Researcher: The target is beta-hydroxyacyl-ACP dehydratase from Dysosmobacter sp.

Target sequence: MLLIDEVNELIPGQRITATFWVDPAREIFKGHCPGAPVLPGVYTMEATAQATDLVLMTKPAYADKVPLFLGINNVKFRKKILPGDTLEIHAELLSERAKKAIATCKCAVYTAGDLAAETGVTIAMR

Starting nanobody, numbered sequentially: EVQLQASGGGFVQPGGSLRLSCAASGYTIKNSLIGWFRQAPGKEREFVSAILDVGGTLTYYADSVKGRFTISRDNSKNTVYLQMNSLRAEDTATYYCAPAALKLGTFTESDYDYWGQGTQVTVSS

Modelled complex:
Amino acid sequence: MLLIDEVNELIPGQRITATFWVDPAREIFKGHCPGAPVLPGVYTMEATAQATDLVLMTKPAYADKVPLFLGINNVKFRKKILPGDTLEIHAELLSERAKKAIATCKCAVYTAGDLAAETGVTIAMR
Amino acid sequence: EVQLQASGGGFVQPGGSLRLSCAASGYTIKNSLIGWFRQAPGKEREFVSAILDVGGTLTYYADSVKGRFTISRDNSKNTVYLQMNSLRAEDTATYYCAPAALKLGTFTESDYDYWGQGTQVTVSS
Repeated sequence: MLLIDEVNELIPGQRITATFWVDPAREIFKGHCPGAPVLPGVYTMEATAQATDLVLMTKPAYADKVPLFLGINNVKFRKKILPGDTLEIHAELLSERAKKAIATCKCAVYTAGDLAAETGVTIAMR
Repeated sequence: EVQLQASGGGFVQPGGSLRLSCAASGYTIKNSLIGWFRQAPGKEREFVSAILDVGGTLTYYADSVKGRFTISRDNSKNTVYLQMNSLRAEDTATYYCAPAALKLGTFTESDYDYWGQGTQVTVSS
């Protein structure tokens, strides 16, 4: 599992900017076919989900709740992510149904200033 | 009602140590960004330290306290601690704990106003 290495902005219930270094020594790059070591998109999506979790879990109203991943939508991969890249992950609250504790964040992932991925992540706090 | 209550202050000589506690009531703090802030008379409130769990624990310190203060969390007691070592006269202040936000490289209290009264730390010979 890849973990967020640094948090650069966090406004609970609103948005987060976090940094994720794609360490070339990670186990996910061992055993890959020669000539094409890229970060699989599922790991990028997991990182956006972790960022979304932090936007929601840091709200005091949700502090005693556990995030339940409901879905990812509108996924776009725009740039390959390679070992050694540093990801800047943005998640911003787009909508919230507070009585049902369901929220959707708009997420974007950048490398070296270029947009590499974007998605919507929906989480229920239970 | 949700509150974060700081305690453990007191009078101490320079070079001494104190451990502050931040006990939460009405909410579980394990997933929150919790910050310690302090305010000396006539000065603006300033950031001291913060803690956040992100699969591992991230800790943050103001430059003036790095190497002397250690922040920690005990989730079984719903409490955050600030161990203050090698205290100096300039550490004299009222200390508060609060849910924090990190905006543009600066820690502030979050928009959620859950702090209680602070605890006084006085460092003098």

Modeller: All the structures and binding effects here are computed predictions, not measurements.

Researcher: The first step is Val54Ile in the binder's CDR2, where valine rests against target Leu54. What is the predicted outcome?

Modeller: Improved binding is predicted, so this becomes the reference, the best design so far and the basis for the next mutation. Isoleucine keeps the Leu54 contact and also reaches target Leu2 and Ile4. Its extra carbon may cover this hydrophobic patch more fully in this design.

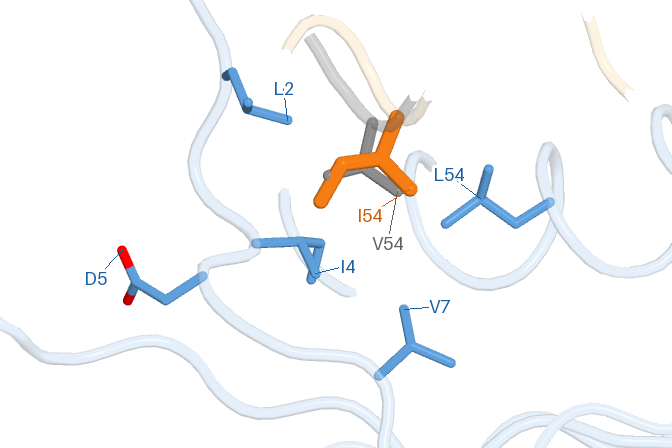
Val54Ile, with the old side chain in gray, the new one in orange, and target Leu2, Ile4, Asp5, Val7 and Leu54 in blue. Dashes in these pictures mark polar contacts in a single prediction; the text counts only contacts that most of the models share.

Researcher: Imagine the reference with only Ser110Leu added, in CDR3. The serine has no lasting contact with the target. How would affinity compare?

Modeller: Predicted affinity is higher, and the mutation is kept. Leucine lies against target Pro12 and Pro60, both in loops. Proline rings offer nonpolar surface, which probably suits leucine better than a short, polar serine.

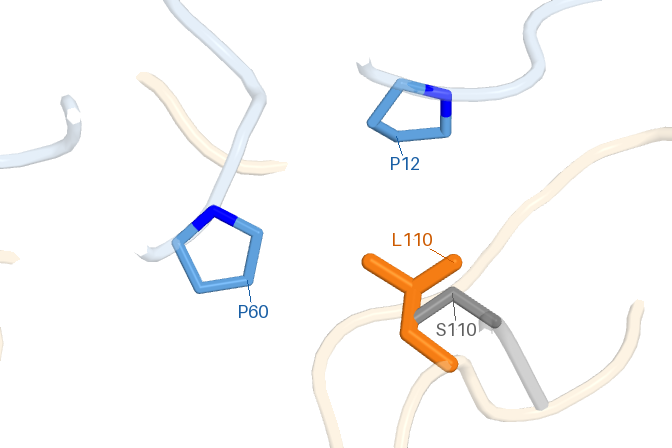
Ser110Leu with target Pro12 and Pro60.

Researcher: Ser32Leu replaces a CDR1 serine that only grazes target Thr58 and Ala63. How does this variant bind?

Modeller: More tightly than the reference, by prediction, so Leu32 is carried forward with Ile54 and Leu110. It settles against target Thr58, while binder Pro99 gains contact with target Pro60. The leucine plausibly fills a loosely occupied space beside the threonine's methyl group.

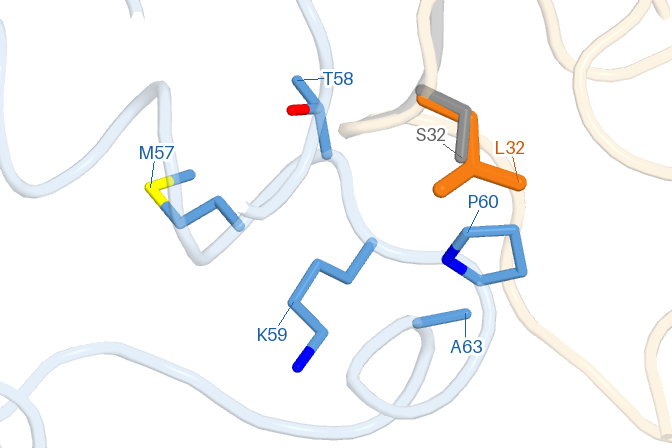
Ser32Leu with target Met57, Thr58, Pro60 and Ala63.

Researcher: In CDR1, Leu33 sits against target Leu10. Suppose I claim Leu33His makes a better binder. Do you agree?

Modeller: I disagree; it is predicted to bind far worse, and Leu33 stays. Histidine hardly reaches target Leu10, and binder Leu52 loses that contact too. A hydrogen bond gained between binder Asn31 and the target's Ala63 backbone apparently cannot compensate for a polar ring disrupting this cluster of leucines.

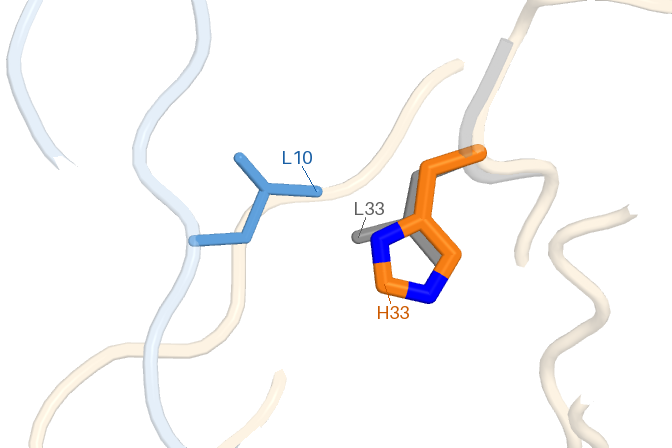
Leu33His with target Leu10.

Researcher: Lys103 in CDR3 touches target Ile11 and lies near Arg15, another positive charge. What consequence does Lys103Ser have?

Modeller: Essentially none for predicted binding, so the reference stands. Serine retains the Ile11 contact and hydrogen-bonds to target Glu9. Removing the like charge looks helpful, but water may already screen that repulsion and compete for the new bond.

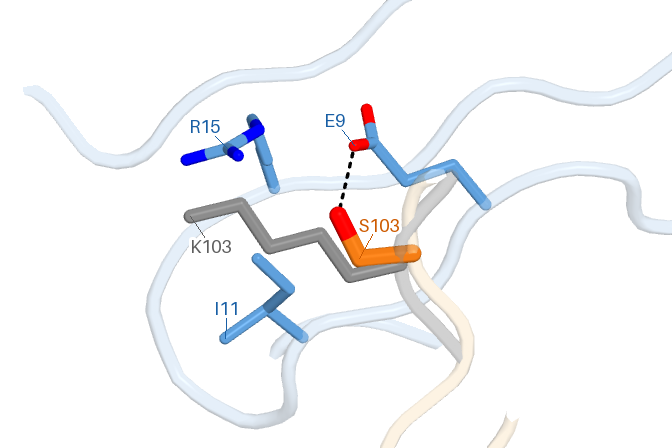
Lys103Ser with target Glu9, Ile11 and Arg15.

Researcher: How would you characterise Leu104Tyr? This CDR3 leucine just brushes target Glu9.

Modeller: Computed binding is about unchanged, and Leu104 remains. Tyrosine contacts target Asn8, Glu9 and Thr17, with a hydrogen bond to Thr17 and a backbone-to-backbone bond with Asn8. These polar groups must give up water to pair, which may cancel the gain.

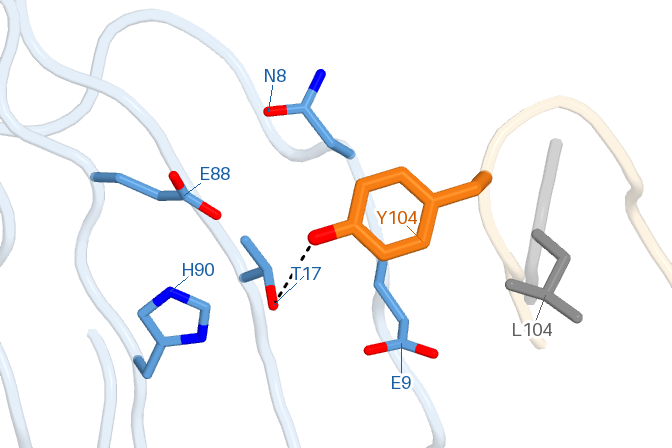
Leu104Tyr with target Asn8, Glu9, Thr17, Glu88 and His90.

Researcher: Picture a version differing only by Leu110Ile, at the CDR3 leucine touching target Pro12 and Pro60. How would its affinity compare?

Modeller: Expected affinity is comparable, so Leu110 stays. Isoleucine meets the same prolines, which suggests that nonpolar bulk matters more here than where the side chain branches.

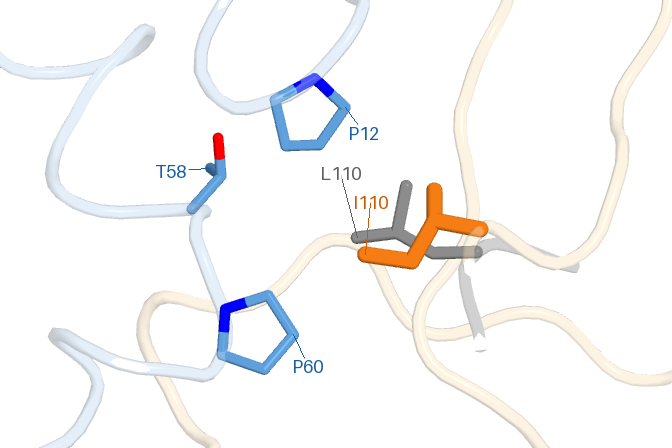
Leu110Ile with target Pro12, Thr58 and Pro60.

Researcher: Leu52 in CDR2 nestles against target Val7 and Leu10. Describe how the Leu52Phe variant binds.

Modeller: It is modelled to bind more weakly than the reference and is dropped. Phenylalanine keeps those partners and adds target Leu54 and Thr58, so the contacts alone don't explain the loss. The rigid ring may be too bulky between the target's strand and helix.

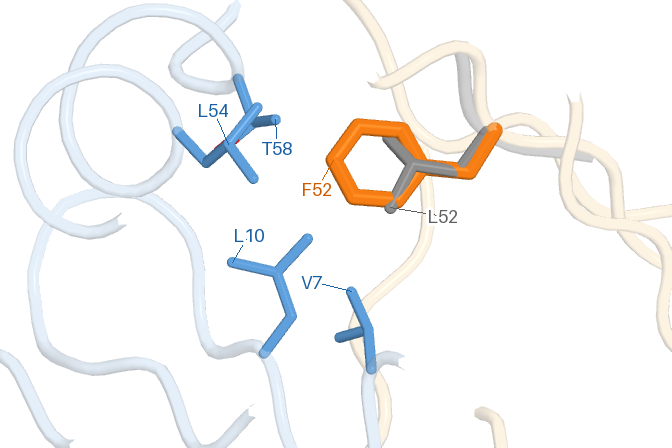
Leu52Phe with target Val7, Leu10, Leu54 and Thr58.

Researcher: Leu32Arg changes the CDR1 leucine resting on target Thr58. Would you agree or disagree that it binds better?

Modeller: Disagree; the prediction is far worse, and Leu32 is retained. Arginine hydrogen-bonds to the target backbone at Met57, Tyr62 and Ala63 and leans on Ala63, but leaves Thr58. Binder Tyr27 gains contact with target Pro60 as binder Pro99 loses it, and binder Thr28 loses its backbone hydrogen bond to target Asp64. Confining a charge here probably costs more than the new bonds repay.

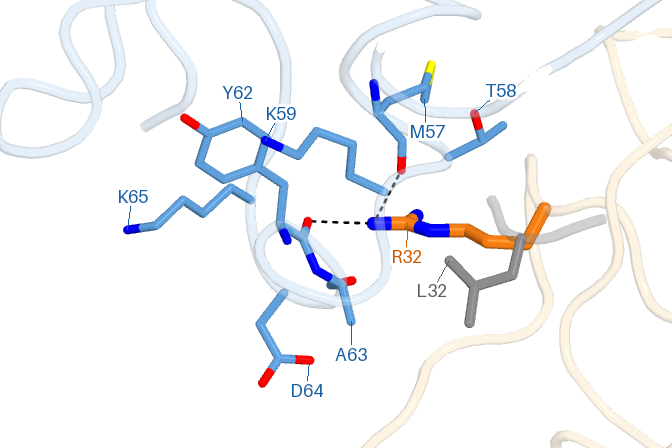
Leu32Arg with target Met57, Thr58, Tyr62, Ala63 and Asp64.

Researcher: Ile54Val restores the original CDR2 residue, where isoleucine touches target Leu2, Ile4 and Leu54. What does that do to binding?

Modeller: Predicted binding is about the same, and the reference keeps Ile54. Valine loses target Leu2 but now reaches Ile4 as well as Leu54, and binder Thr28 gains a hydrogen bond to target Asp64. With Leu32 and Leu110 in the binder, the extra carbon seems to matter less than it first did. A mutation's value can depend on the rest of the design.

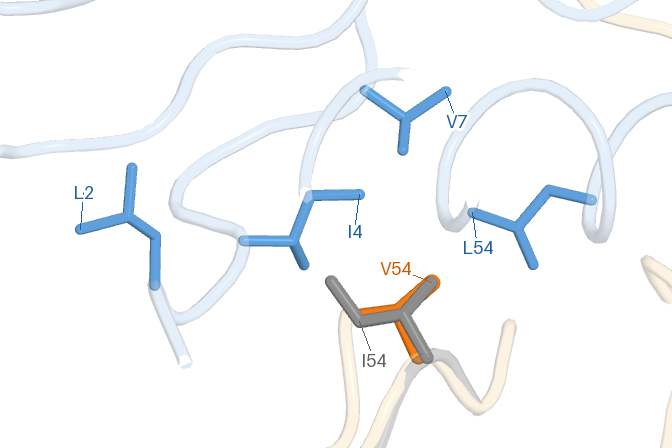
Ile54Val with target Leu2, Ile4, Val7 and Leu54.

Researcher: Asn31 in CDR1 lies against target Met57. What is the outcome of Asn31Ile?

Modeller: Impaired binding is predicted, so Asn31 stays. Isoleucine contacts target Pro60 instead, binder Leu32 picks up Met57, and binder Thr28 loses its backbone bond to target Asp64. The beta-branched side chain may rearrange CDR1 unfavorably.

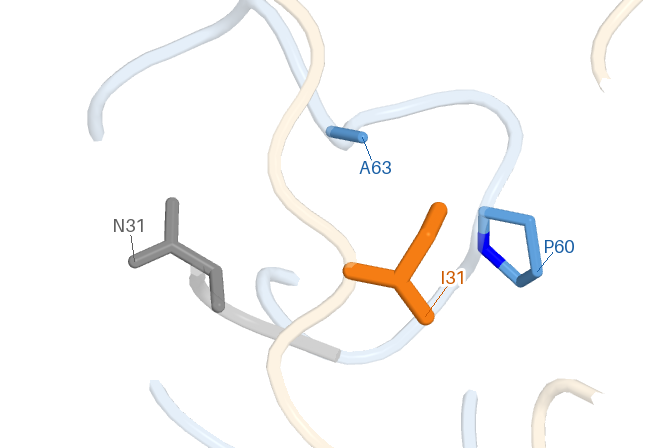
Asn31Ile with target Pro60 and Ala63, the old binder superimposed on the new pose.

Researcher: Leu102 in CDR3 touches target Asn8 and Glu9, and its backbone hydrogen-bonds to that of Leu10. Is it fair to claim that Leu102His binds better?

Modeller: No, it is predicted to be about equal and is not adopted. Histidine preserves the Leu10 bond and Asn8 contact and adds a hydrogen bond to the target's Val7 backbone. Binder Leu104 takes over the Glu9 contact, while binder Leu33 loses target Leu10. The position may be tolerant because its backbone does much of the work.

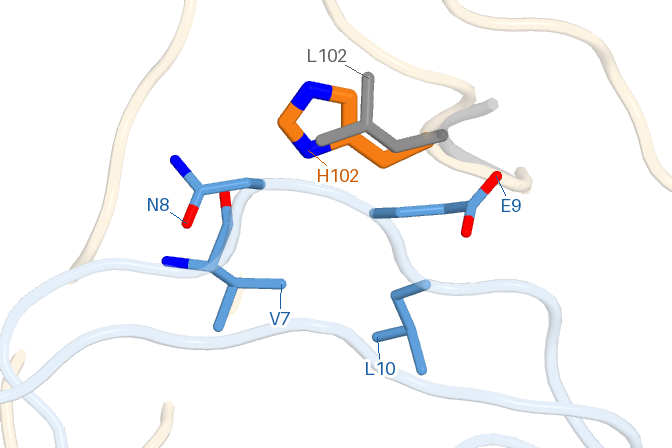
Leu102His with target Val7, Asn8, Glu9 and Leu10.

Researcher: Suppose the only difference is Leu58Trp, in CDR2, where leucine meets target Glu6 and Val7. Where would affinity stand?

Modeller: Predicted affinity is lower than that of the reference, which keeps Leu58. Tryptophan additionally reaches target Leu2 and Ile4 and hydrogen-bonds to the Asp5 backbone. Binder Asn31, Leu32 and Ile54 gain contacts too, but binder Leu33 loses target Leu10, Leu52 loses target Val7, and Thr28 loses its backbone bond to target Asp64. Accommodating the large ring seems to disturb more valuable interactions.

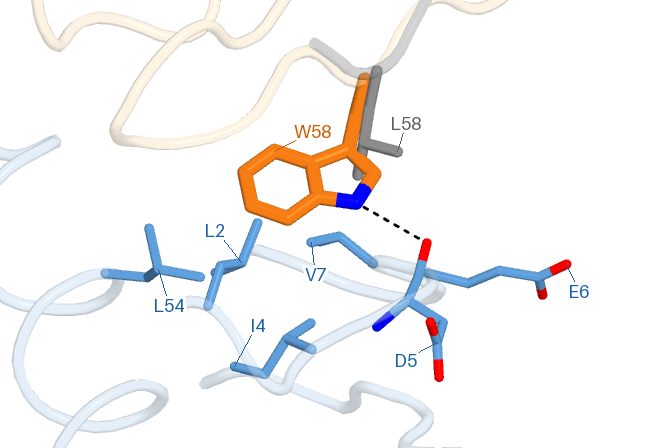
Leu58Trp with target Leu2, Ile4, Asp5, Glu6 and Val7.

Researcher: Asp53 in CDR2 makes only glancing contact with target Leu54. How does the Asp53Ile variant bind?

Modeller: Far more weakly than the reference in the prediction, so Asp53 stays. Isoleucine finds no stable target contact, the binder shifts position, and its Leu52 comes away from target Val7 and Leu10. Aspartate may support the loop shape that presents its neighbors, though the contacts don't establish that.

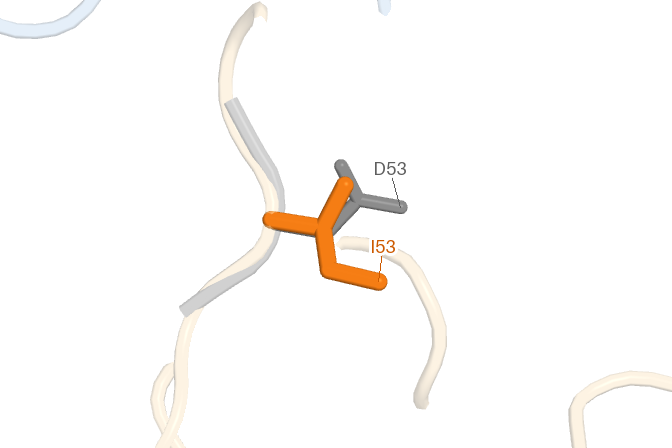
Asp53Ile, with the old binder superimposed on the new pose and no target residue near enough to show.

Researcher: What follows from Lys103Tyr, at the CDR3 lysine that touches target Ile11 near Arg15?

Modeller: No real change in computed binding, and Lys103 remains. Tyrosine spreads across target Glu9, Ile11 and Arg15, while binder Tyr27 gains contact with target Pro60 and a hydrogen bond to its backbone. Since lysine, serine and tyrosine fare alike, side-chain identity appears to matter little here.

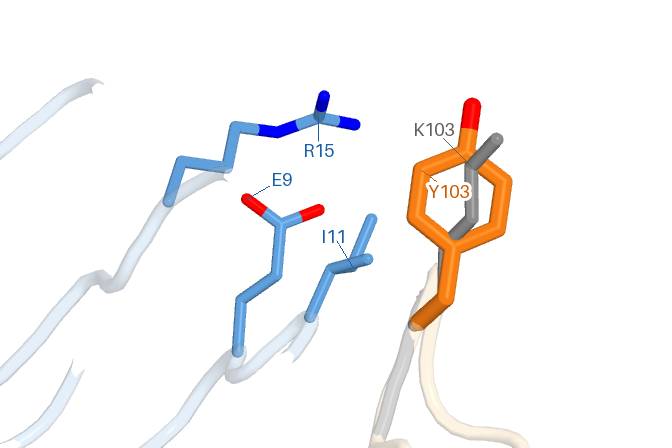
Lys103Tyr with target Glu9, Ile11 and Arg15.

Researcher: Tyr27 in CDR1 rests on target Ala63. Characterise the outcome of Tyr27Leu.

Modeller: Modelled binding is roughly unchanged, so the reference holds. Leucine touches target Pro60 instead, and binder Thr28 loses its backbone bond to target Asp64. One nonpolar contact may substitute for another, and that bond alone seems dispensable.

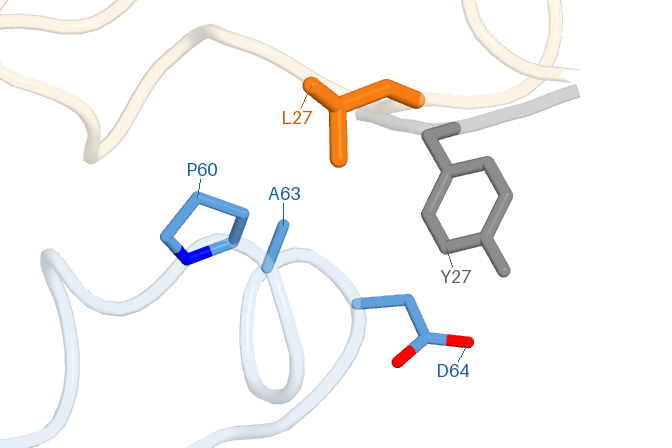
Tyr27Leu with target Pro60, Ala63 and Asp64.

Researcher: Imagine changing only the CDR1 leucine against target Thr58, with Leu32Gln. How would affinity compare?

Modeller: Predicted affinity is lower, and Leu32 stays. Glutamine touches target Thr58 and Ala63 and hydrogen-bonds to the Met57 backbone, while binder Thr28 gains a hydrogen bond to target Asp64. Serine, arginine and glutamine all trail leucine, suggesting that this site prefers nonpolar bulk to hydrogen bonding.

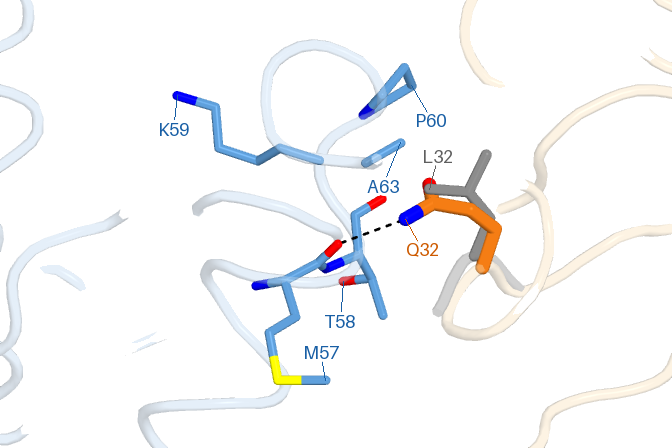
Leu32Gln with target Met57, Thr58, Pro60 and Ala63.

Researcher: Which design is best overall?

Modeller: The one carrying Ser32Leu, Val54Ile and Ser110Leu. It is predicted to bind far better than the starting nanobody, and its interface is modelled with confidence.

Final sequence: EVQLQASGGGFVQPGGSLRLSCAASGYTIKNLLIGWFRQAPGKEREFVSAILDIGGTLTYYADSVKGRFTISRDNSKNTVYLQMNSLRAEDTATYYCAPAALKLGTFTELDYDYWGQGTQVTVSS

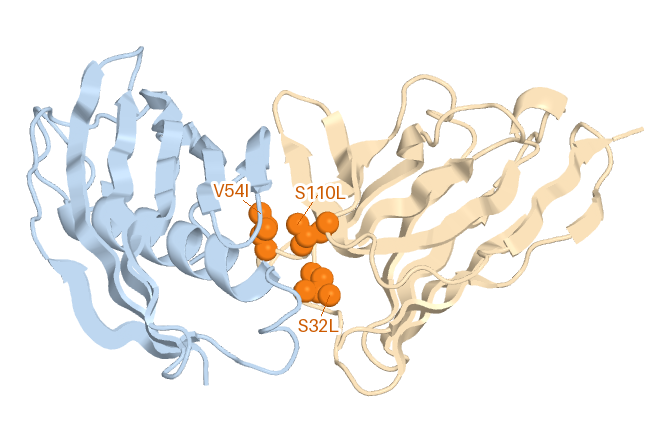
The final complex, with the target in pale blue, the binder in pale orange and the side chains that differ from the start as orange spheres.

Researcher: What does this target want from a binder?

Modeller: The predictions favor medium-sized aliphatic side chains on its nonpolar surfaces. That means binder Leu32 against target Thr58, binder Leu33 and Leu52 around target Leu10, and binder Leu52 and Leu58 against target Val7. Leucine or isoleucine at binder position 110 suits target Pro12 and Pro60. At binder position 54, isoleucine covers target Leu2, Ile4 and Leu54, though valine does about as well in the final design.

They also favor keeping binder Asn31 and Asp53, perhaps for loop shape. Binder positions 27, 102, 103 and 104 tolerate the substitutions tried without benefiting, with position 102 keeping its backbone bond to target Leu10. The predictions argue against polar or charged residues at binder position 32, histidine at 33, large aromatics at 52 and 58, and isoleucine at 31 or 53. Extra contacts or hydrogen bonds alone are a poor guide to predicted affinity, especially when they displace existing hydrophobic packing.